Binder design against arsenate reductase

The target is arsenate reductase (glutaredoxin) from Gammaproteobacteria.

Target sequence: MCLINIYHNPKCSKSRKTLEILRKKKKKPKVIHYLIETPKDFELIRIANMLNKKVSEIVRVKDISIERERLLLSMDNYSISRWLSDNPKYIERPIVINHKKNKAVICRPPEKVLEVL

Starting minibinder sequence: NLPLKIFLLLVVKYVEKKGNEKFYEVSSEIVEIGNSLSKAGIPAEKTIEIIYKLVPELQKKYGLSKKEIKQFNQLMKDVKKEHEEKVKKLNQ

Backbone model:
Amino acid sequence: MCLINIYHNPKCSKSRKTLEILRKKKKKPKVIHYLIETPKDFELIRIANMLNKKVSEIVRVKDISIERERLLLSMDNYSISRWLSDNPKYIERPIVINHKKNKAVICRPPEKVLEVL
Amino acid sequence: NLPLKIFLLLVVKYVEKKGNEKFYEVSSEIVEIGNSLSKAGIPAEKTIEIIYKLVPELQKKYGLSKKEIKQFNQLMKDVKKEHEEKVKKLNQ
Repeated sequence: MCLINIYHNPKCSKSRKTLEILRKKKKKPKVIHYLIETPKDFELIRIANMLNKKVSEIVRVKDISIERERLLLSMDNYSISRWLSDNPKYIERPIVINHKKNKAVICRPPEKVLEVL
Repeated sequence: NLPLKIFLLLVVKYVEKKGNEKFYEVSSEIVEIGNSLSKAGIPAEKTIEIIYKLVPELQKKYGLSKKEIKQFNQLMKDVKKEHEEKVKKLNQ
């Protein structure tokens, strides 16, 4: 039984390519459409920890204003996770988690998914 | 909000099967509209009704051809049918 999750945005080409790689490798990932089934603040903290990152490092900074970025950098990890859960369009994607190996990666480029297989 | 989440997931799944870039754009905006209306407290049934009324405008916005419009309309009919079946099972 494969315990792989992909946090997926179908509009994002890198997200689609990553899913394609997983399917070609015969992995049956659980596809989480995080814009519809959004992770809670606590789950975002867990994901960031598995990535060995702070929650601020999984925010898509190029999609936010300089003023918002400055504010986020002054916030604690939990406060950022709450904001990100309320504003999931700013979650960096795709994120792949292999729960069997306890490894996670942001698949940019998509081929980084191979690191956790 | 489960009936709405089921609807949005179905739209995304059916669009993914087609692989058309314009369809991804339309479905992405459908998801944004659905989430926004839900956040404003609008019930799932009304939200879905509003989305169906907006589909022609979204198709025009993203430049779907007459052939692509027919394909997308059929896709949305398939979504409606499967959504009704899944919601019916929830009410058992």

All structures and changes in binding described here are computational predictions, not laboratory observations.

1. The starting sequence is the first baseline, and K5L replaces a lysine in its first helix with leucine. Binding-wise, the K5L variant is predicted to be impaired. Binder K5 rests against I36 in a target loop, and leucine keeps that contact. Lysine can pack through the hydrocarbon part of its side chain while leaving its charged tip in water, so its reach or charge may matter here, although the contacts do not show why leucine does worse. K5 stays.

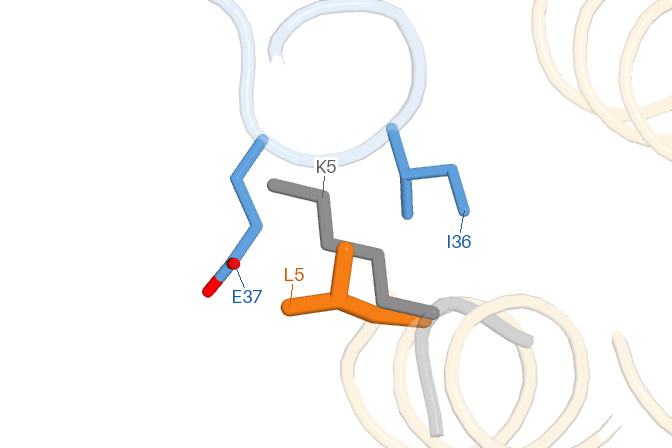
Binder change K5L beside target I36 and E37, with the old side chain in gray, the new one in orange and target residues in blue. The close-ups each come from a single predicted structure, whose polar contacts are dashed; a bond that most other predictions lack is treated as absent in the text.

2. Y62E exchanges an aromatic residue in the binder's third helix for an acidic one. The predicted interaction between the target and this variant suffers greatly. Y62 has no steady contact with the target, yet with E62 the binder can no longer be placed on it reliably. The tyrosine may support the binder's own fold, but nothing at the interface explains the loss. The change is dropped.

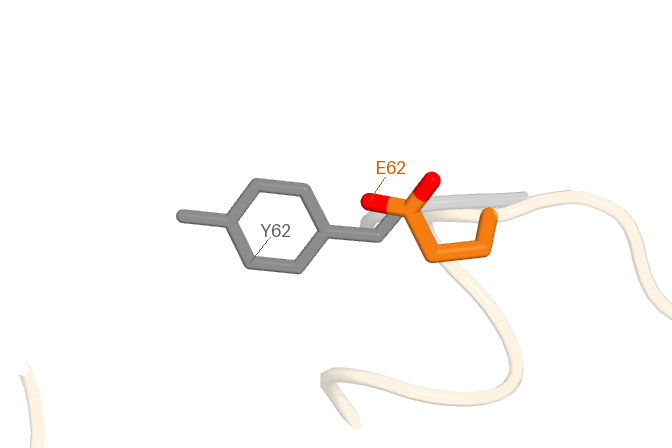
Binder change Y62E, with the variant laid onto the baseline's pose and no target residue close enough to draw.

3. K5W puts tryptophan at position 5 of the first helix. Assuming the binder acquires K5W, the complex is expected to be far less stable. Where binder K5 lies against target I36, the tryptophan variant has no well-defined binding arrangement. A large, rigid ring may be hard to accommodate, but leucine also falls short, so a nonpolar neighbor on the target does not seem reason enough to make this position more hydrophobic. The baseline keeps its lysine.

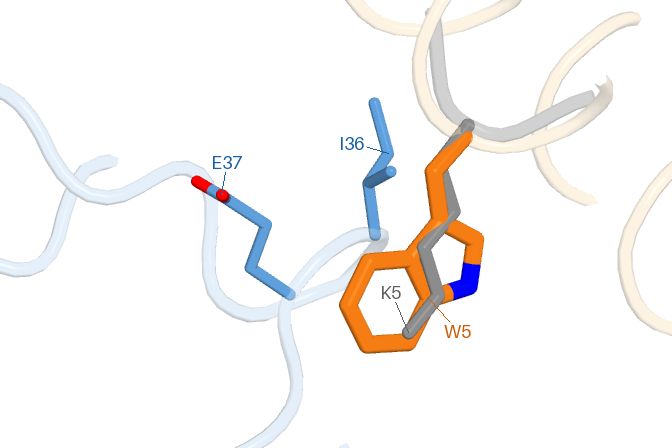
Binder change K5W with target I36 and E37.

4. E29D shortens an acidic side chain in the binder's second helix by one methylene group. In predicted binding, the variant is severely impaired. E29 makes no lasting contact with the target, and with D29 the placement of the whole binder becomes uncertain. Aspartate generally favors helices less than glutamate does, but the contacts offer no account of so large an effect. The baseline is unchanged.

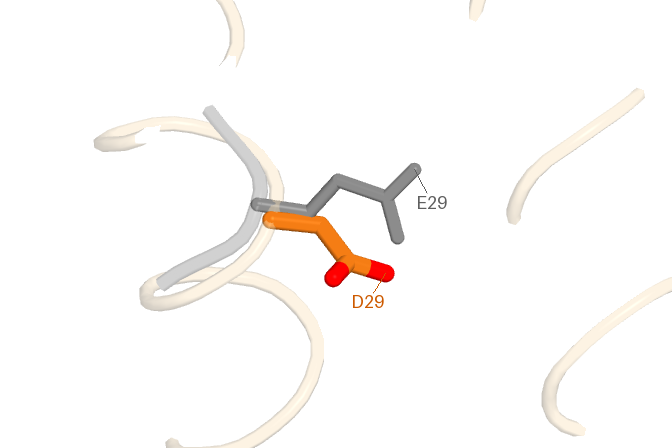
Binder change E29D, overlaid on the baseline's pose, with no target residue within drawing range.

5. E25R reverses a charge in the binder's second helix. The modelled interaction with the target suffers. Binder E25 forms a salt bridge with K11 in a target loop, whereas R25 finds no steady partner. The likely cost is the lost ion pair, perhaps compounded by placing a positive charge near the target's lysine. The change is not kept.

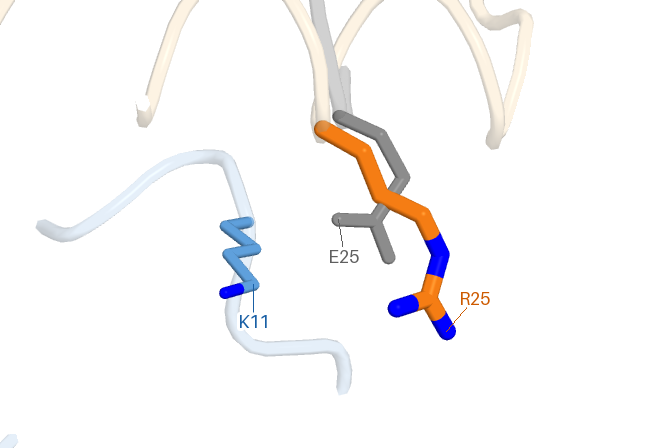
Binder change E25R with target K11.

6. Y24E replaces the neighboring tyrosine in the second helix with glutamate. If the binder takes on Y24E, the complex is predicted to be much less stable. Binder Y24 lies against target P10, in a loop, and target R16, in a helix; the E24 variant cannot be positioned with confidence. An aromatic ring offers a broad face to both proline and arginine. Glutamate could in principle pair with the arginine, but it apparently cannot stand in for that surface. Y24 remains.

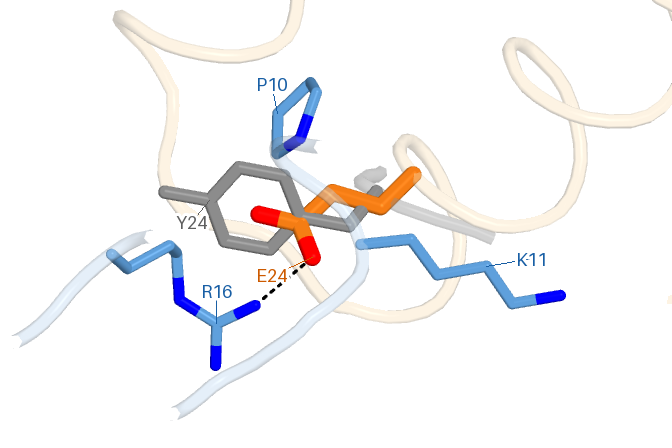
Binder change Y24E with target P10, K11 and R16.

7. E25D shortens the side chain at binder position 25 while keeping its negative charge. As far as computed binding goes, the E25D variant is improved. Both glutamate and aspartate form the salt bridge with target K11. Aspartate has one fewer rotatable bond, so it may hold the lysine in better geometry or give up less freedom in doing so. Together with E25R, this suggests that the site calls for a negative charge and that length tunes the fit. The E25D design becomes the baseline.

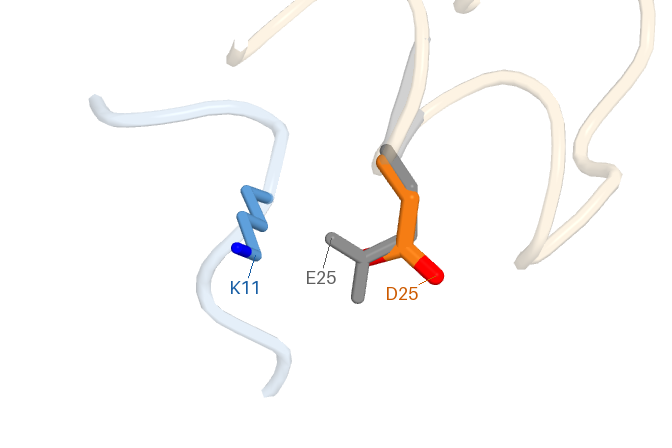
Binder change E25D with target K11.

8. E16H places histidine near the end of the binder's first helix. The interaction between the target and the E16H variant is predicted to suffer heavily. Binder E16, which pairs with target R23 in the starting design, hydrogen-bonds to target H8 in the present baseline and lies against target H8 and P10. Histidine keeps the hydrogen bond but loses the packing, and binder Y24 also comes away from target P10. The hydrogen bond alone seems insufficient once the fit around that proline loosens. E16 is retained.

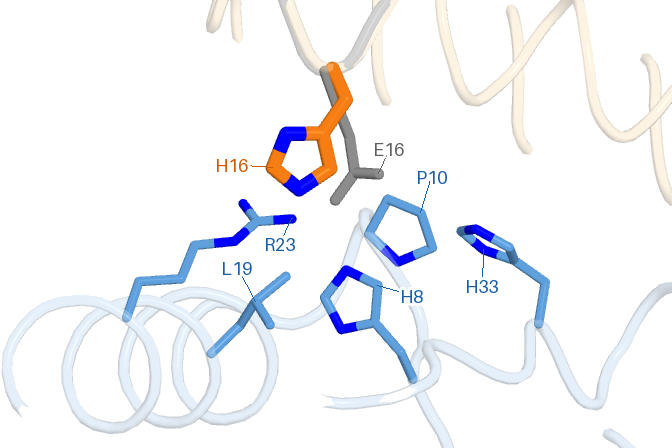
Binder change E16H with target H8, P10, L19, R23 and H33.

9. K18Q swaps lysine for neutral glutamine at the end of the first helix. With K18Q in the binder, the complex is expected to be about as stable as before. Neither residue holds a steady contact with the target, which fits a position whose charge contributes little to recognition. The change is not carried forward.

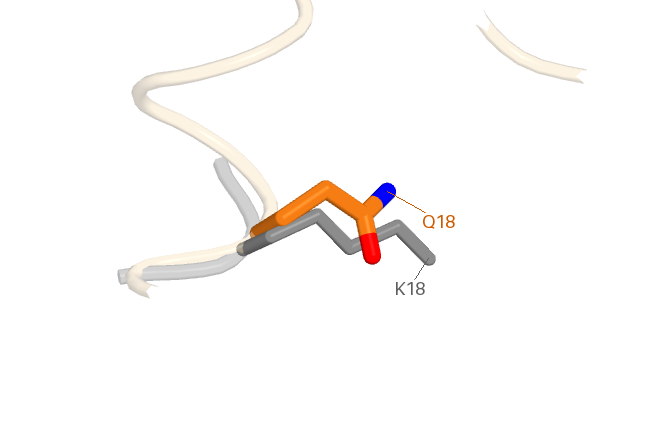
Binder change K18Q, with no target residue near enough to show.

10. S28G removes a small side chain from the binder's second helix. Binding-wise, the variant is predicted to be essentially unchanged. Binder S28 touches target K11, and glycine gives up that contact. The serine's contribution therefore appears minor, in contrast to the salt bridge that binder D25 makes with the same lysine. The baseline keeps S28.

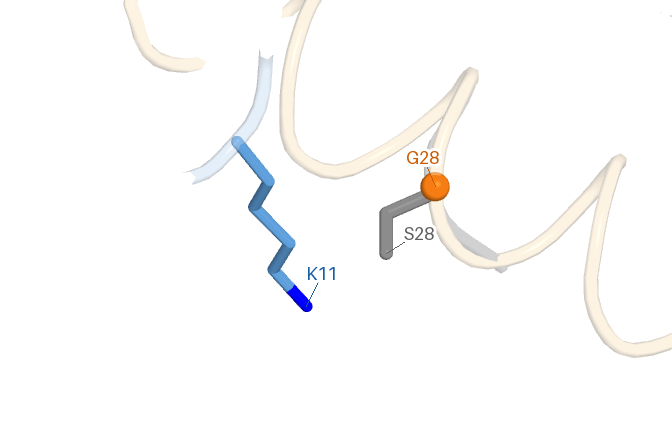
Binder change S28G with target K11.

11. E21W replaces a glutamate near the start of the binder's second helix with tryptophan. The computed interaction with the target suffers badly. Binder E21 forms a salt bridge with target R16, while W21 simply lies against it. Aromatic rings can be good partners for arginine, but binder Y24 already supplies one in the baseline, and another probably cannot compensate for the missing charge. The change is discarded.

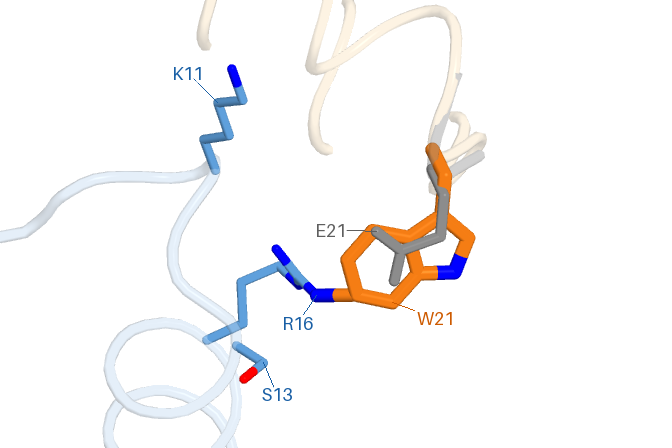
Binder change E21W with target K11, S13 and R16.

12. V31L enlarges a nonpolar side chain in the second helix by one carbon. Should the binder acquire V31L, the modelled complex will be far less stable. Binder V31 sits against both L35 and I36 of the target, whereas leucine touches only I36. Valine branches right beside the backbone and leucine farther out, so the compact shape may be what fits this loop. V31 stays.

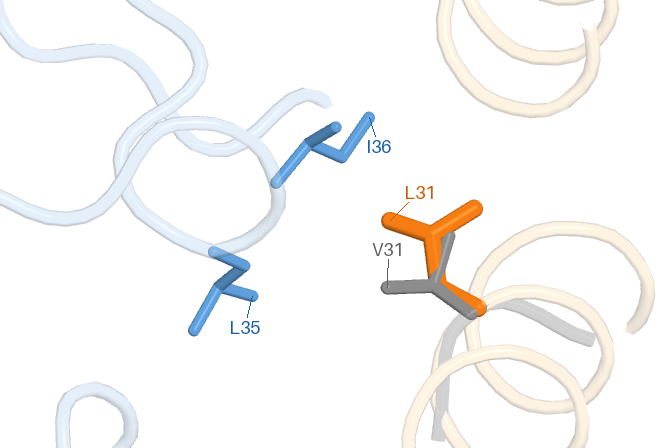
Binder change V31L with target L35 and I36.

13. E29D is made again in the binder's second helix, now on the baseline that carries D25. In terms of predicted binding, this variant is improved. Neither E29 nor D29 is in steady contact with the target, so the contacts do not explain the gain. The same change is strongly unfavorable in design 4, and the two backgrounds differ only at position 25, about one helical turn away. The two acidic residues may influence each other, or the prediction may be unusually sensitive here. The new baseline carries E25D and E29D.

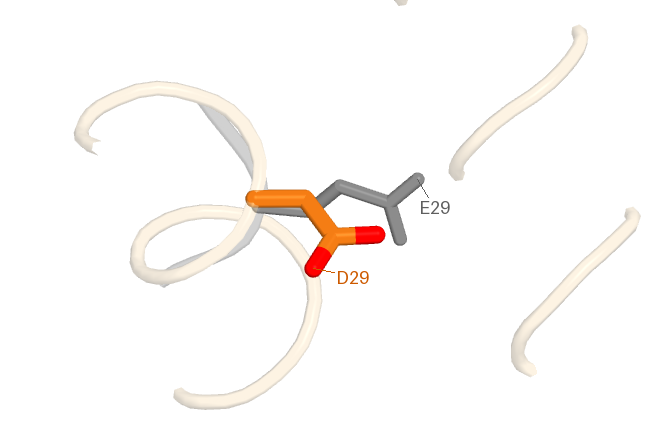
Binder change E29D, with no target residue close enough to appear.

14. G19A adds a methyl group in the loop between the binder's first two helices. The predicted interaction with the target is practically unaffected. Neither glycine nor alanine engages the target steadily. Loop glycines often allow backbone angles that other residues resist, but this loop appears to tolerate alanine. G19 remains in the baseline.

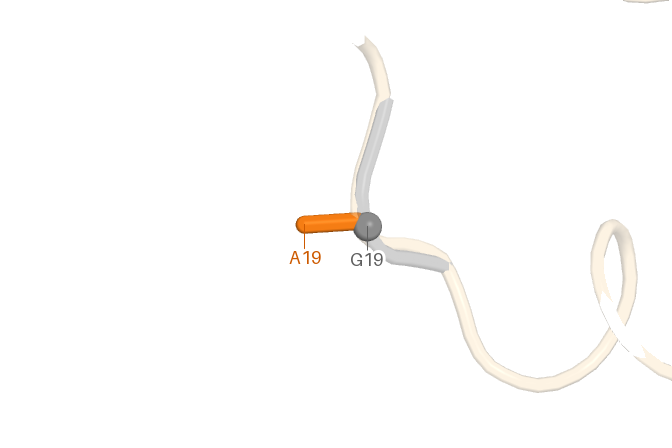
Binder change G19A, with no target residue in drawing range.

15. L9V shortens a nonpolar side chain in the first helix. Assuming the binder carries L9V, the complex is expected to be less stable. Binder L9 spans target H33, on a strand, and I36 and E37 in the following loop. Valine reaches only I36. The longer side chain seems necessary to cover this stretch, the reverse of the preference at binder position 31. L9 is kept.

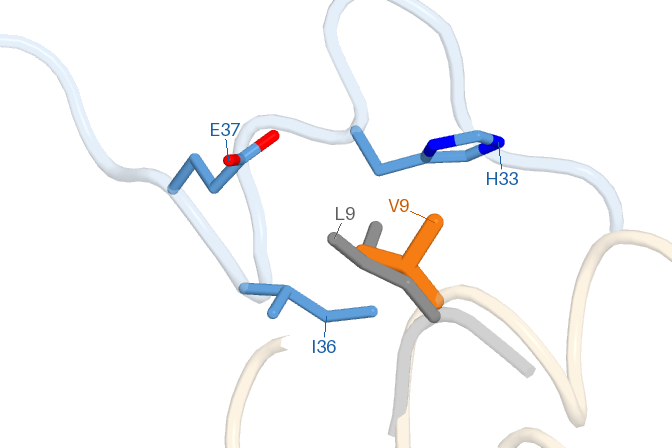
Binder change L9V with target H33, I36 and E37.

16. L8Y introduces tyrosine at the adjacent position in the binder's first helix. Modelled binding is greatly impaired for this variant. Like L8, Y8 rests on target I36, but contacts disappear elsewhere: binder L9 leaves target E37, binder S28 leaves target K11, and binder N35 loses its hydrogen bond to the backbone of target L35. Losses on both helices suggest that the bulkier ring shifts how the whole binder sits. The change is dropped.

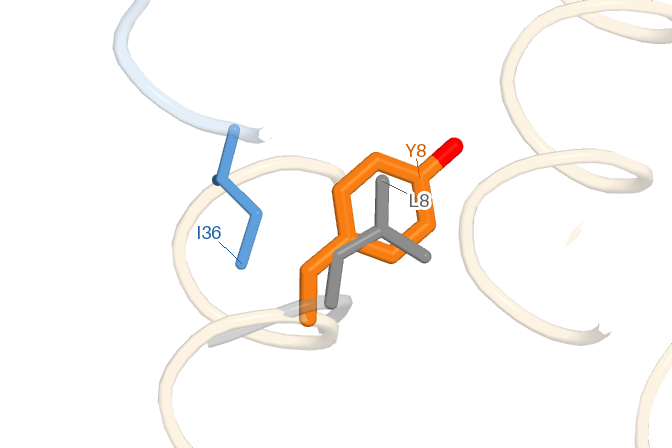
Binder change L8Y with target I36.

17. N35M replaces a polar amide in the binder's second helix with methionine. The interaction between the target and the N35M variant is predicted to benefit. Binder N35 hydrogen-bonds to the backbone of target L35, while M35 instead lies against target I36. An interface hydrogen bond must compete with water and may yield little net gain, so covering more of the isoleucine with a flexible, nonpolar side chain is plausibly the better trade. N35M is kept.

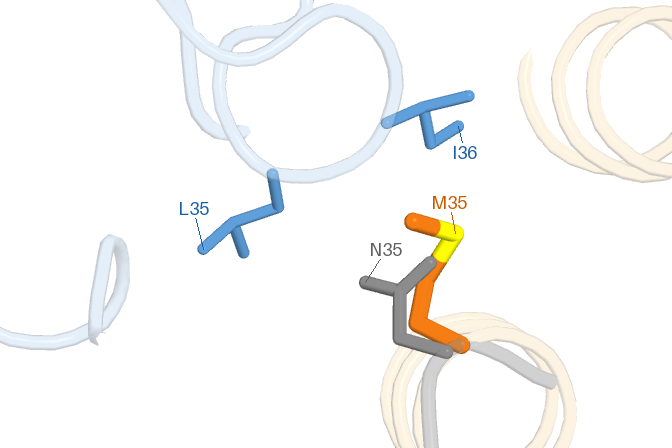
Binder change N35M with target L35 and I36.

The best design overall combines E25D, E29D and N35M. It is predicted to bind far better than the starting design, and its interface is modelled with confidence.

Final sequence: NLPLKIFLLLVVKYVEKKGNEKFYDVSSDIVEIGMSLSKAGIPAEKTIEIIYKLVPELQKKYGLSKKEIKQFNQLMKDVKKEHEEKVKKLNQ

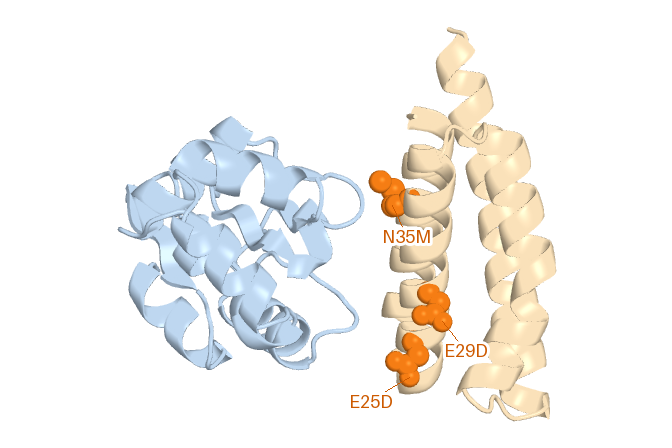
The whole final complex, with the target in pale blue, the binder in pale orange and the side chains that differ from the start as orange spheres.

The predictions favor a binder whose first two helices surround target I36 with closely fitted, nonaromatic side chains. In the final design these are binder K5, L8, L9, V31 and M35. Shape appears to matter as much as hydrophobicity: position 9 favors leucine, which also reaches target H33 and E37, position 31 favors the smaller valine, and position 35 favors methionine over asparagine. Lysine fares better at position 5 than either hydrophobic replacement.

Around target P10, the favored arrangement has binder V12, E16 and the aromatic Y24 against the proline, with E16 also hydrogen-bonding to target H8. The nearby positive residues are best met by acids, with binder E21 opposite target R16 and the short D25 opposite target K11. Binder K39 hydrogen-bonds to the backbone of target D86 in the final model, though neither it nor V12 is tested by a change.

The predictions disfavor giving up either salt bridge, placing bulky rings at binder positions 5 or 8, putting histidine at 16, and trading the ring at 24 for an acid. They are largely indifferent to K18Q, G19A and S28G. Binder positions without target contacts still call for care: Y62E is strongly disfavored, and aspartate at 29 is favored alongside D25 but disfavored alongside E25.